The target is the cyclophilin-like domain-containing protein from Alphaproteobacteria.

Target sequence: MAQEQIRISSDWGEVTATLADNKAAHALLEMLPLTIDMRDHLRQEKTGHLPSDLPELTRQRDFSTGTLGLWNSNHVVIYYSSGSVPAPGIIILGQITGDVSVFDQPGNVTVELTRLD

Starting binder: MSEEERLRERARRLFEALAPLLEFWAEYFRRKGDYEKAELIEDLYEMAIELMREESMPAQFKINYLEWARQRLEEIVNQ

A model of the two together, with the target as the first chain:
């Protein structure tokens, strides 16, 4: 089953992510293109604010390398490691299919999210 | 007092107890030159501040984070 793909571009490189087939991922897609300033958190993830909340759905605590997640209702998160977050967890927005390790470095990064044609 | 207001007060009390611990231990490790630990603790603190400012976040989410962050602080301190 085909799923929508997005491009995540930054000064550190570019990766592709396959979006999950759910209403939060669809709402994110409708916001694109976006430019998001992301910061490092706990040396496991890059996190940045969305301009508006995404709709609620089932959450999970665990994440893996390459997970594109939603913390709270308005933080998009690129996980470059695996682990867990406190309950109720994150909404899964998608999975990065390229080399997510470009984000495994300290510091802030500005990313641009765009639809892939 | 509504349940949500009761939970907001509990979140505030947890934050007030936790914040000075995060500040103390971040400074402690910074003074000892353990910048890796100091930065992890500072990340916990920055997110806690952000959560407390987030008016739309349910208070139970804030409580869960603050309790989890206290546990993470203890782990960092104890190596």

All structures and effects on binding described here came from computational prediction, not from laboratory measurement.

## Mutant 1: D43E

The D43E mutant was predicted to bind far less avidly than the starting design, which remained the template. On binder helix 2, D43 had rested against target H41 and L42 and hydrogen-bonded to the L42 backbone, despite the nearby negative charge of target D40. With glutamate, the binder could not be placed reliably. Since the charge was unchanged, the extra methylene probably spoiled a fit that required a short side chain.

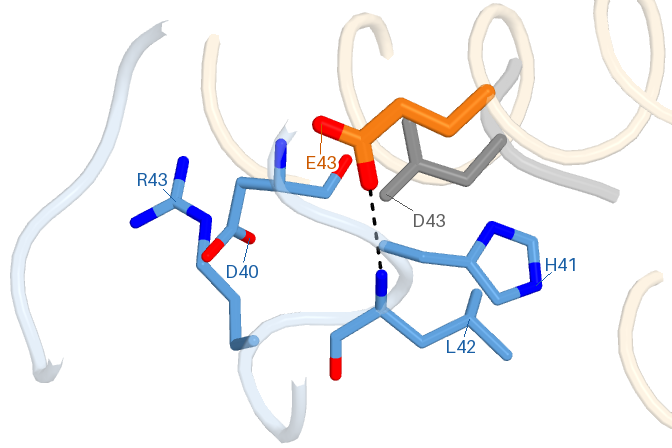
D43E, with the old side chain in gray, the new one in orange, and target D40, H41, L42 and R43 in blue. Only one of the repeated predictions is pictured each time, with dashes for its possible hydrogen bonds; the text follows the consensus of the predictions, so the two can differ.

## Mutant 2: W68Y+Q79N

Carrying W68Y+Q79N, the binder was expected to attach more firmly, and this mutant became the template. On helix 3, tyrosine lay against target L42 and P86 just as tryptophan had, so the smaller ring apparently sufficed. The binder's terminal residue 79 made no lasting contact in either form. That made W68Y the likelier cause, although the swaps were never separated.

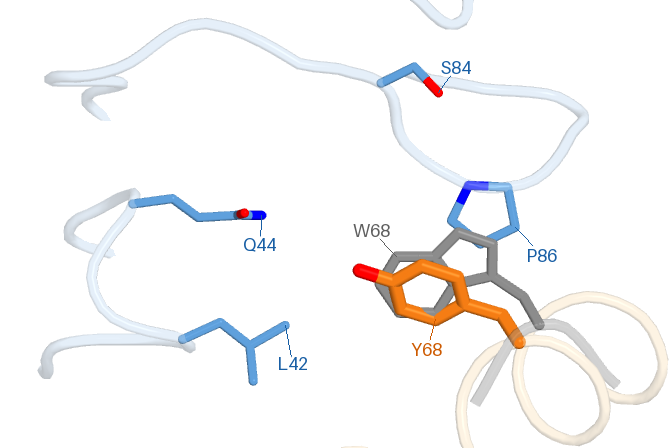
W68Y beside target L42, Q44, S84 and P86.

## Mutant 3: L40V+E50T

In the prediction, L40V+E50T seemed to hurt binding badly and was dropped. Both swaps shortened side chains on helix 2. Valine only grazed target L42, where leucine had packed, and threonine lost the glutamate's salt bridge to target R39 and hydrogen bond to H75. Binder E54 picked up target H75 and binder M57 reached target W71, evidently without making up the difference. Either swap could have been responsible.

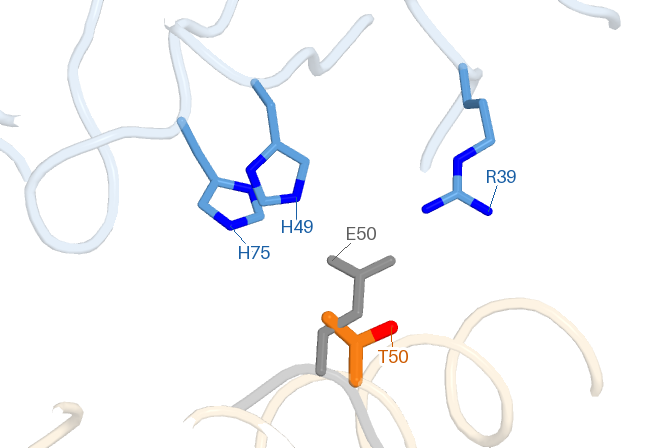
E50T with target R39, H49 and H75.

## Mutant 4: L40E+L44H

Modelled binding of L40E+L44H was much weaker than that of the template, which was kept. Two binder leucines, a turn apart on helix 2, had both leaned on target L42, and their replacement left no credible bound arrangement. A charged and a polar side chain were presumably poor partners for that hydrophobic residue, though their separate costs were unknown.

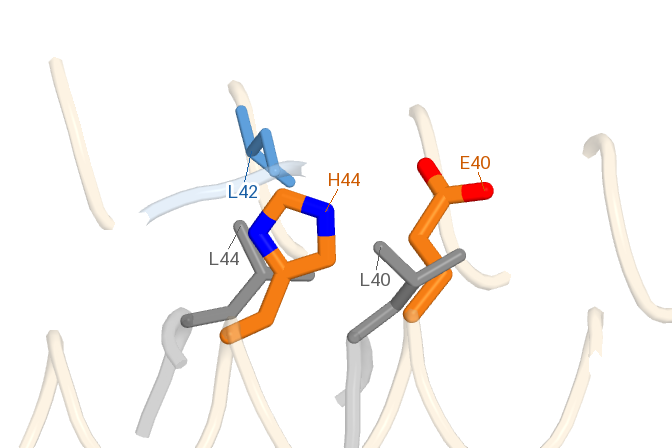
L40E+L44H around target L42.

## Mutant 5: E54Y

E54Y was predicted to roughly preserve affinity and was not adopted. In the binder loop between helices 2 and 3, glutamate had hydrogen-bonded to target N74. Tyrosine instead lay against target N72 and hydrogen-bonded to H75. This looked like an even trade at a position with several polar partners within reach.

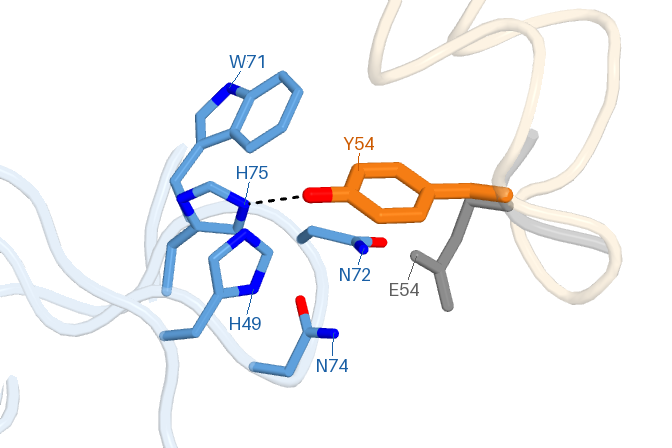
E54Y among target H49, W71, N72, N74 and H75.

## Mutant 6: L44M+N64I

Computed affinity following L44M+N64I turned out lower, so the template stood. Methionine kept the leucine's contact with target L42. On helix 3, isoleucine met target P86 but had no side-chain amide to hydrogen-bond to the A87 backbone as asparagine had. Elsewhere the binder gained contacts with target W71 and H49, while its D43 and E50 lost those with target H41 and H75, respectively. The missing backbone bond was a plausible cause, but neither swap was tried alone.

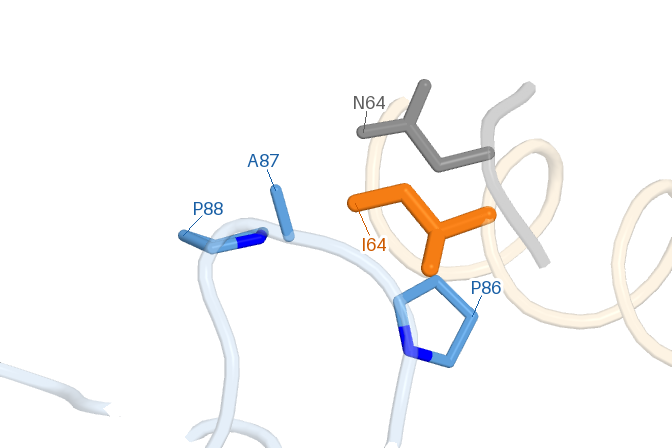
N64I next to target P86, A87 and P88.

## Mutant 7: M47D

The M47D mutant was expected to bind far less avidly than the template and was set aside. From helix 2, methionine had nestled against the rings of target H41 and W71, whereas aspartate yielded no dependable complex. A short, charged side chain is costly to strip of water and probably could not replace that flexible, nonpolar packing.

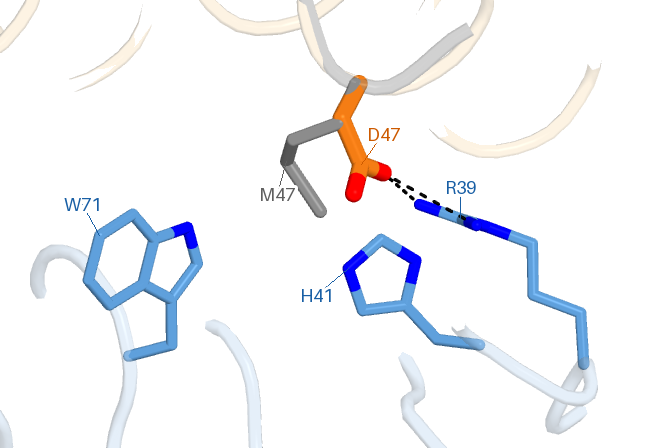
M47D with target R39, H41 and W71.

## Mutant 8: L51I

With L51I, the binder was predicted to attach more firmly, and the swap joined the template. Leucine at this helix 2 position had made no consistent contact, but isoleucine packed against target W71, perhaps because branching nearer the backbone placed its bulk closer to the ring. Binder M57 also reached W71, and binder E54 gained hydrogen bonds to target H49 and H75, while binder E50 lost its bond to H75.

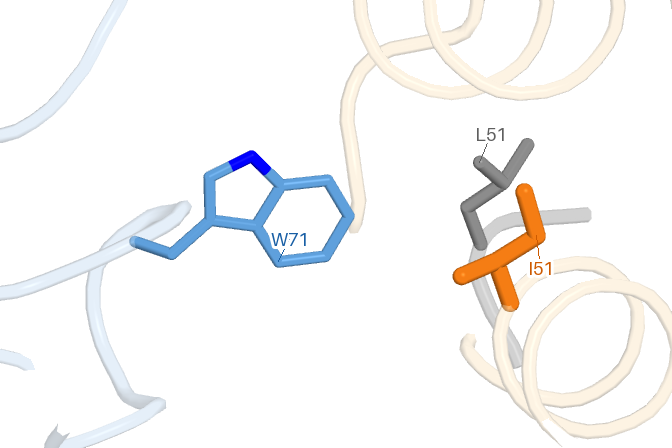
L51I beside target W71.

## Mutant 9: M47D+Y65Q

M47D+Y65Q seemed to hurt modelled binding severely and was not kept. Binder M47 had touched target H41, while Y65 on helix 3 had hydrogen-bonded to that histidine and packed against both it and target W71. The mutant had no convincing placement. Because M47D alone had already been so damaging, the result said little about glutamine at position 65.

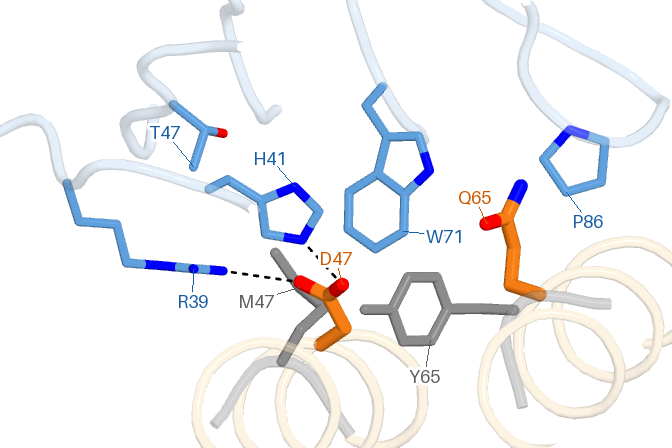
M47D+Y65Q with target R39, H41, T47, W71 and P86.

## Mutant 10: L44I+E50S

For L44I+E50S, predicted binding was weaker than that of the template, which stayed in place. Isoleucine still met target L42, but serine only brushed target R39 and H49, losing the glutamate's salt bridge and hydrogen bond. Binder D43 also lost its bond to the L42 backbone, while new contacts formed with target L42, W71 and N74. Losing the charge pair may have mattered, but L44I could also have contributed.

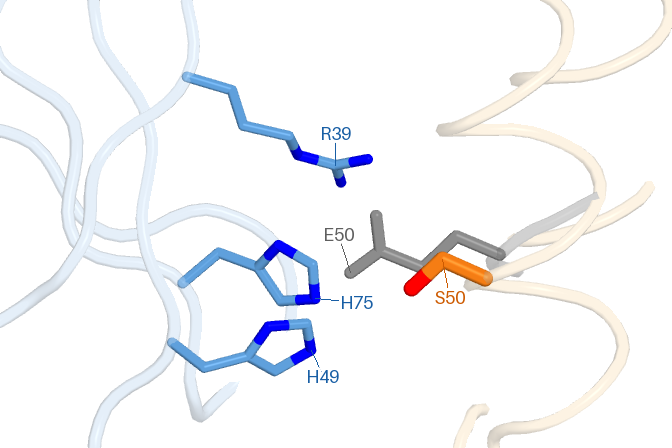
E50S near target R39, H49 and H75.

## Mutant 11: P58S

P58S came out as affinity-preserving in the prediction and was not carried forward. The binder's loop proline had only skimmed target N72, and serine found no regular partner. Binder M47 and F61 gained contact with target W71 to no evident benefit. Position 58 appeared to be peripheral.

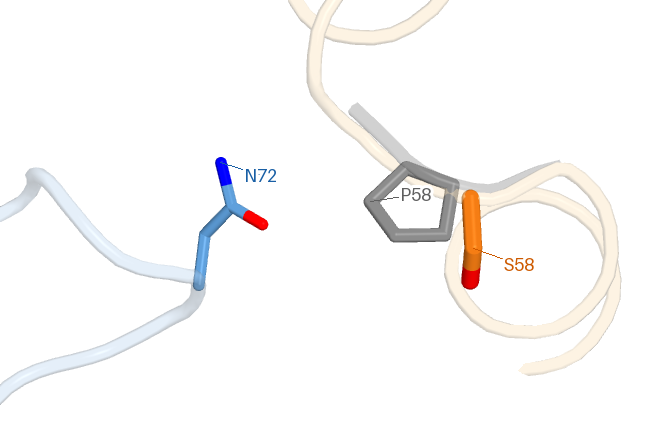
P58S and target N72.

## Mutant 12: L40V

Predicted affinity after L40V alone was far lower, leaving the template unchanged. Valine, one carbon shorter than leucine, again scarcely reached target L42, and a new contact between binder M47 and target W71 did not compensate. Position 40 on helix 2 thus seemed to need reach, and this swap may have explained much of the loss with L40V+E50T.

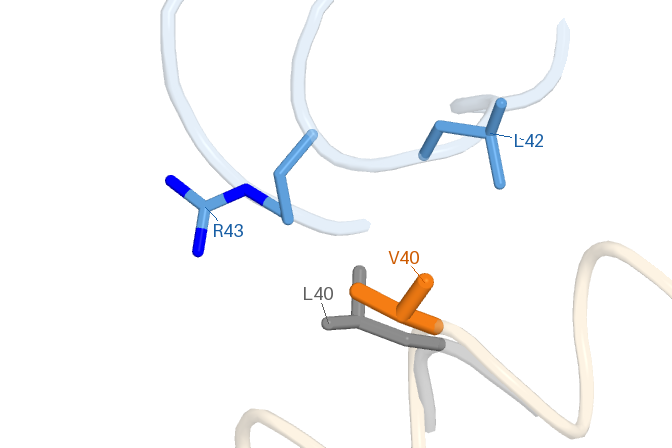
L40V beside target L42 and R43.

## Mutant 13: E54M+Y68K

The E54M+Y68K mutant was computed to bind much less avidly than the template and was discarded. Binder E54 had hydrogen-bonded to target H49 and H75, and binder Y68 had covered target L42 and P86. No trustworthy complex emerged after the swaps. Methionine's lack of a carboxylate, lysine's charge on a nonpolar patch, or both could have been to blame.

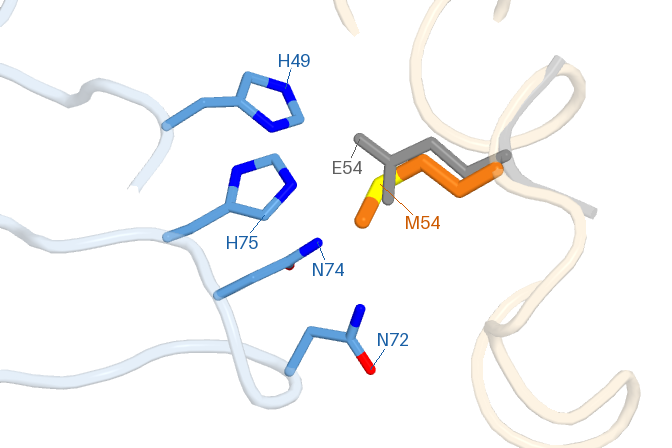
E54M, laid onto the earlier design's pose, with target H49, N72, N74 and H75.

## Mutant 14: M57Q

Carrying M57Q, the binder was expected to attach far less firmly, so the template kept methionine. This loop residue had packed against target W71 and N72. Glutamine stayed on N72 and added a hydrogen bond there, but left W71. Binder F61 shifted from target R59 to W71, and binder E54 lost its bond to target H75. Nonpolar packing seemed to be worth more here than the new hydrogen bond.

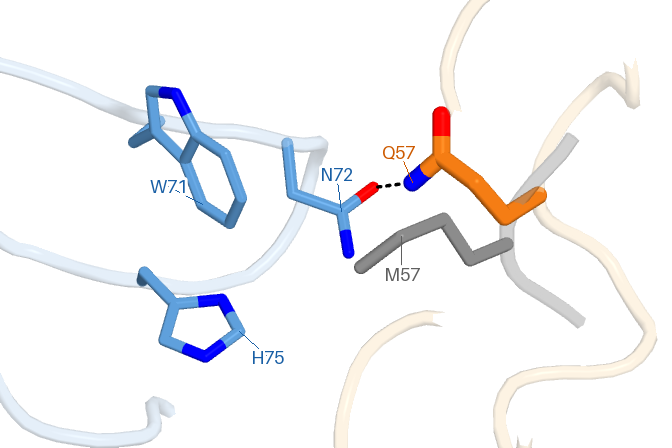
M57Q with target W71, N72 and H75.

## Mutant 15: F61W

F61W seemed to help predicted binding and entered the template. On helix 3, phenylalanine had touched target R59, N72 and P88, and tryptophan retained R59 and P88. Binder E50 regained its hydrogen bond to target H75, while binder E54 lost its bonds to target H49 and H75, and binder Y65 its bond to target H41. The broader ring may have covered the arginine and proline better, but the contacts alone did not explain the gain.

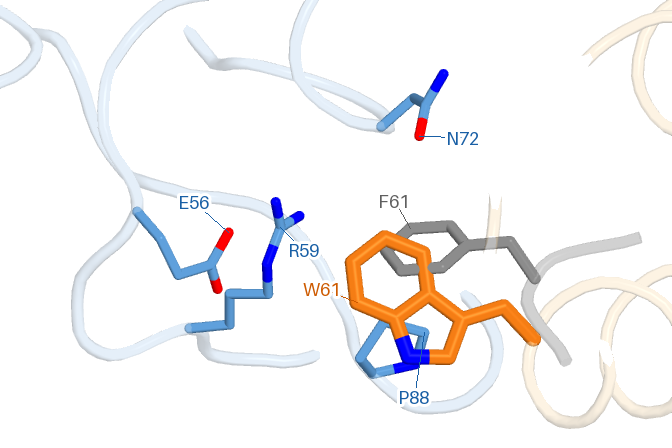
F61W among target E56, R59, N72 and P88.

## Mutant 16: L40Y+Y68V

Modelled affinity following L40Y+Y68V turned out lower, and the pair was not adopted. Tyrosine at binder position 40 still reached target L42, whereas valine at 68 kept target P86 but lost L42. A side chain too small to span both residues was a reasonable explanation, though a cost from L40Y could not be excluded.

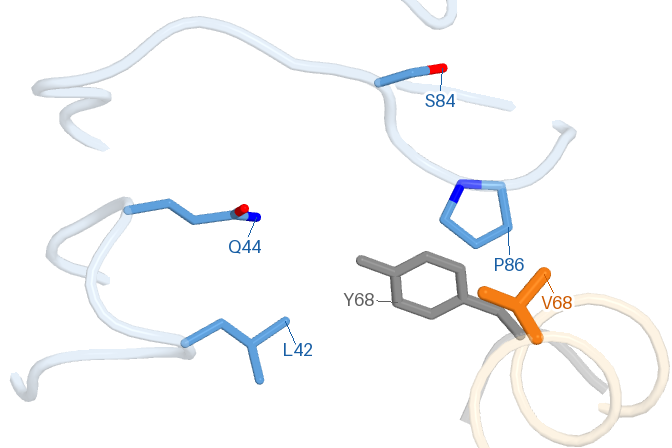
Y68V beside target L42, Q44, S84 and P86.

## The resulting design

The best design carried L51I+F61W+W68Y+Q79N. It was predicted to bind far better than the starting binder, with a confidently modelled interface.

Final binder: MSEEERLRERARRLFEALAPLLEFWAEYFRRKGDYEKAELIEDLYEMAIEIMREESMPAQWKINYLEYARQRLEEIVNN

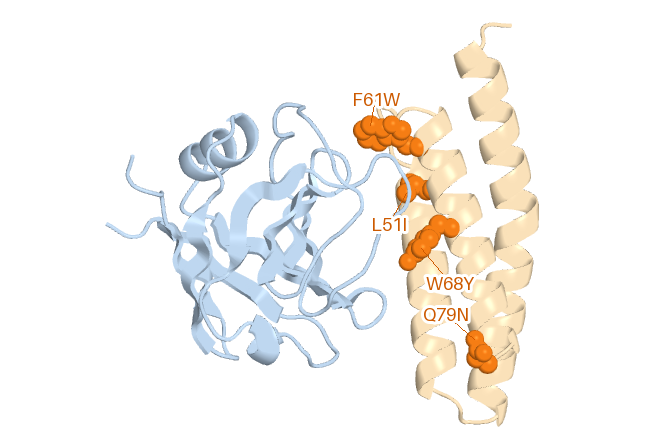
The whole final complex, with the target in pale blue, the binder in pale orange and the side chains changed by L51I+F61W+W68Y+Q79N as orange spheres.

## What this target wants

The predictions favored nonpolar cover for target L42, supplied by binder L40, L44 and Y68, with the aromatic ring at 68 also spanning to target P86. Around target H41, W71 and N72, they favored methionine at binder positions 47 and 57 and isoleucine at 51. Binder Y65 added packing and a hydrogen bond at W71, though it was never changed alone. Against target R59 and P88, tryptophan was preferred to phenylalanine at binder position 61.

Among the polar contacts, the clearest preference was for the short aspartate at binder position 43, bonded to the backbone of target L42. Binder E50, paired with target R39, and binder N64, bonded to the backbone of target A87, also looked worth keeping, on the weaker evidence of double swaps. The binder loop tolerated tyrosine at 54 and serine at 58.

The swaps most clearly disfavored were shortening binder L40 to valine, lengthening D43 to glutamate, and replacing M47 with aspartate or M57 with glutamine. Similar chemistry was no guarantee of a similar result: at positions 40 and 43, a single carbon made a large difference to predicted binding.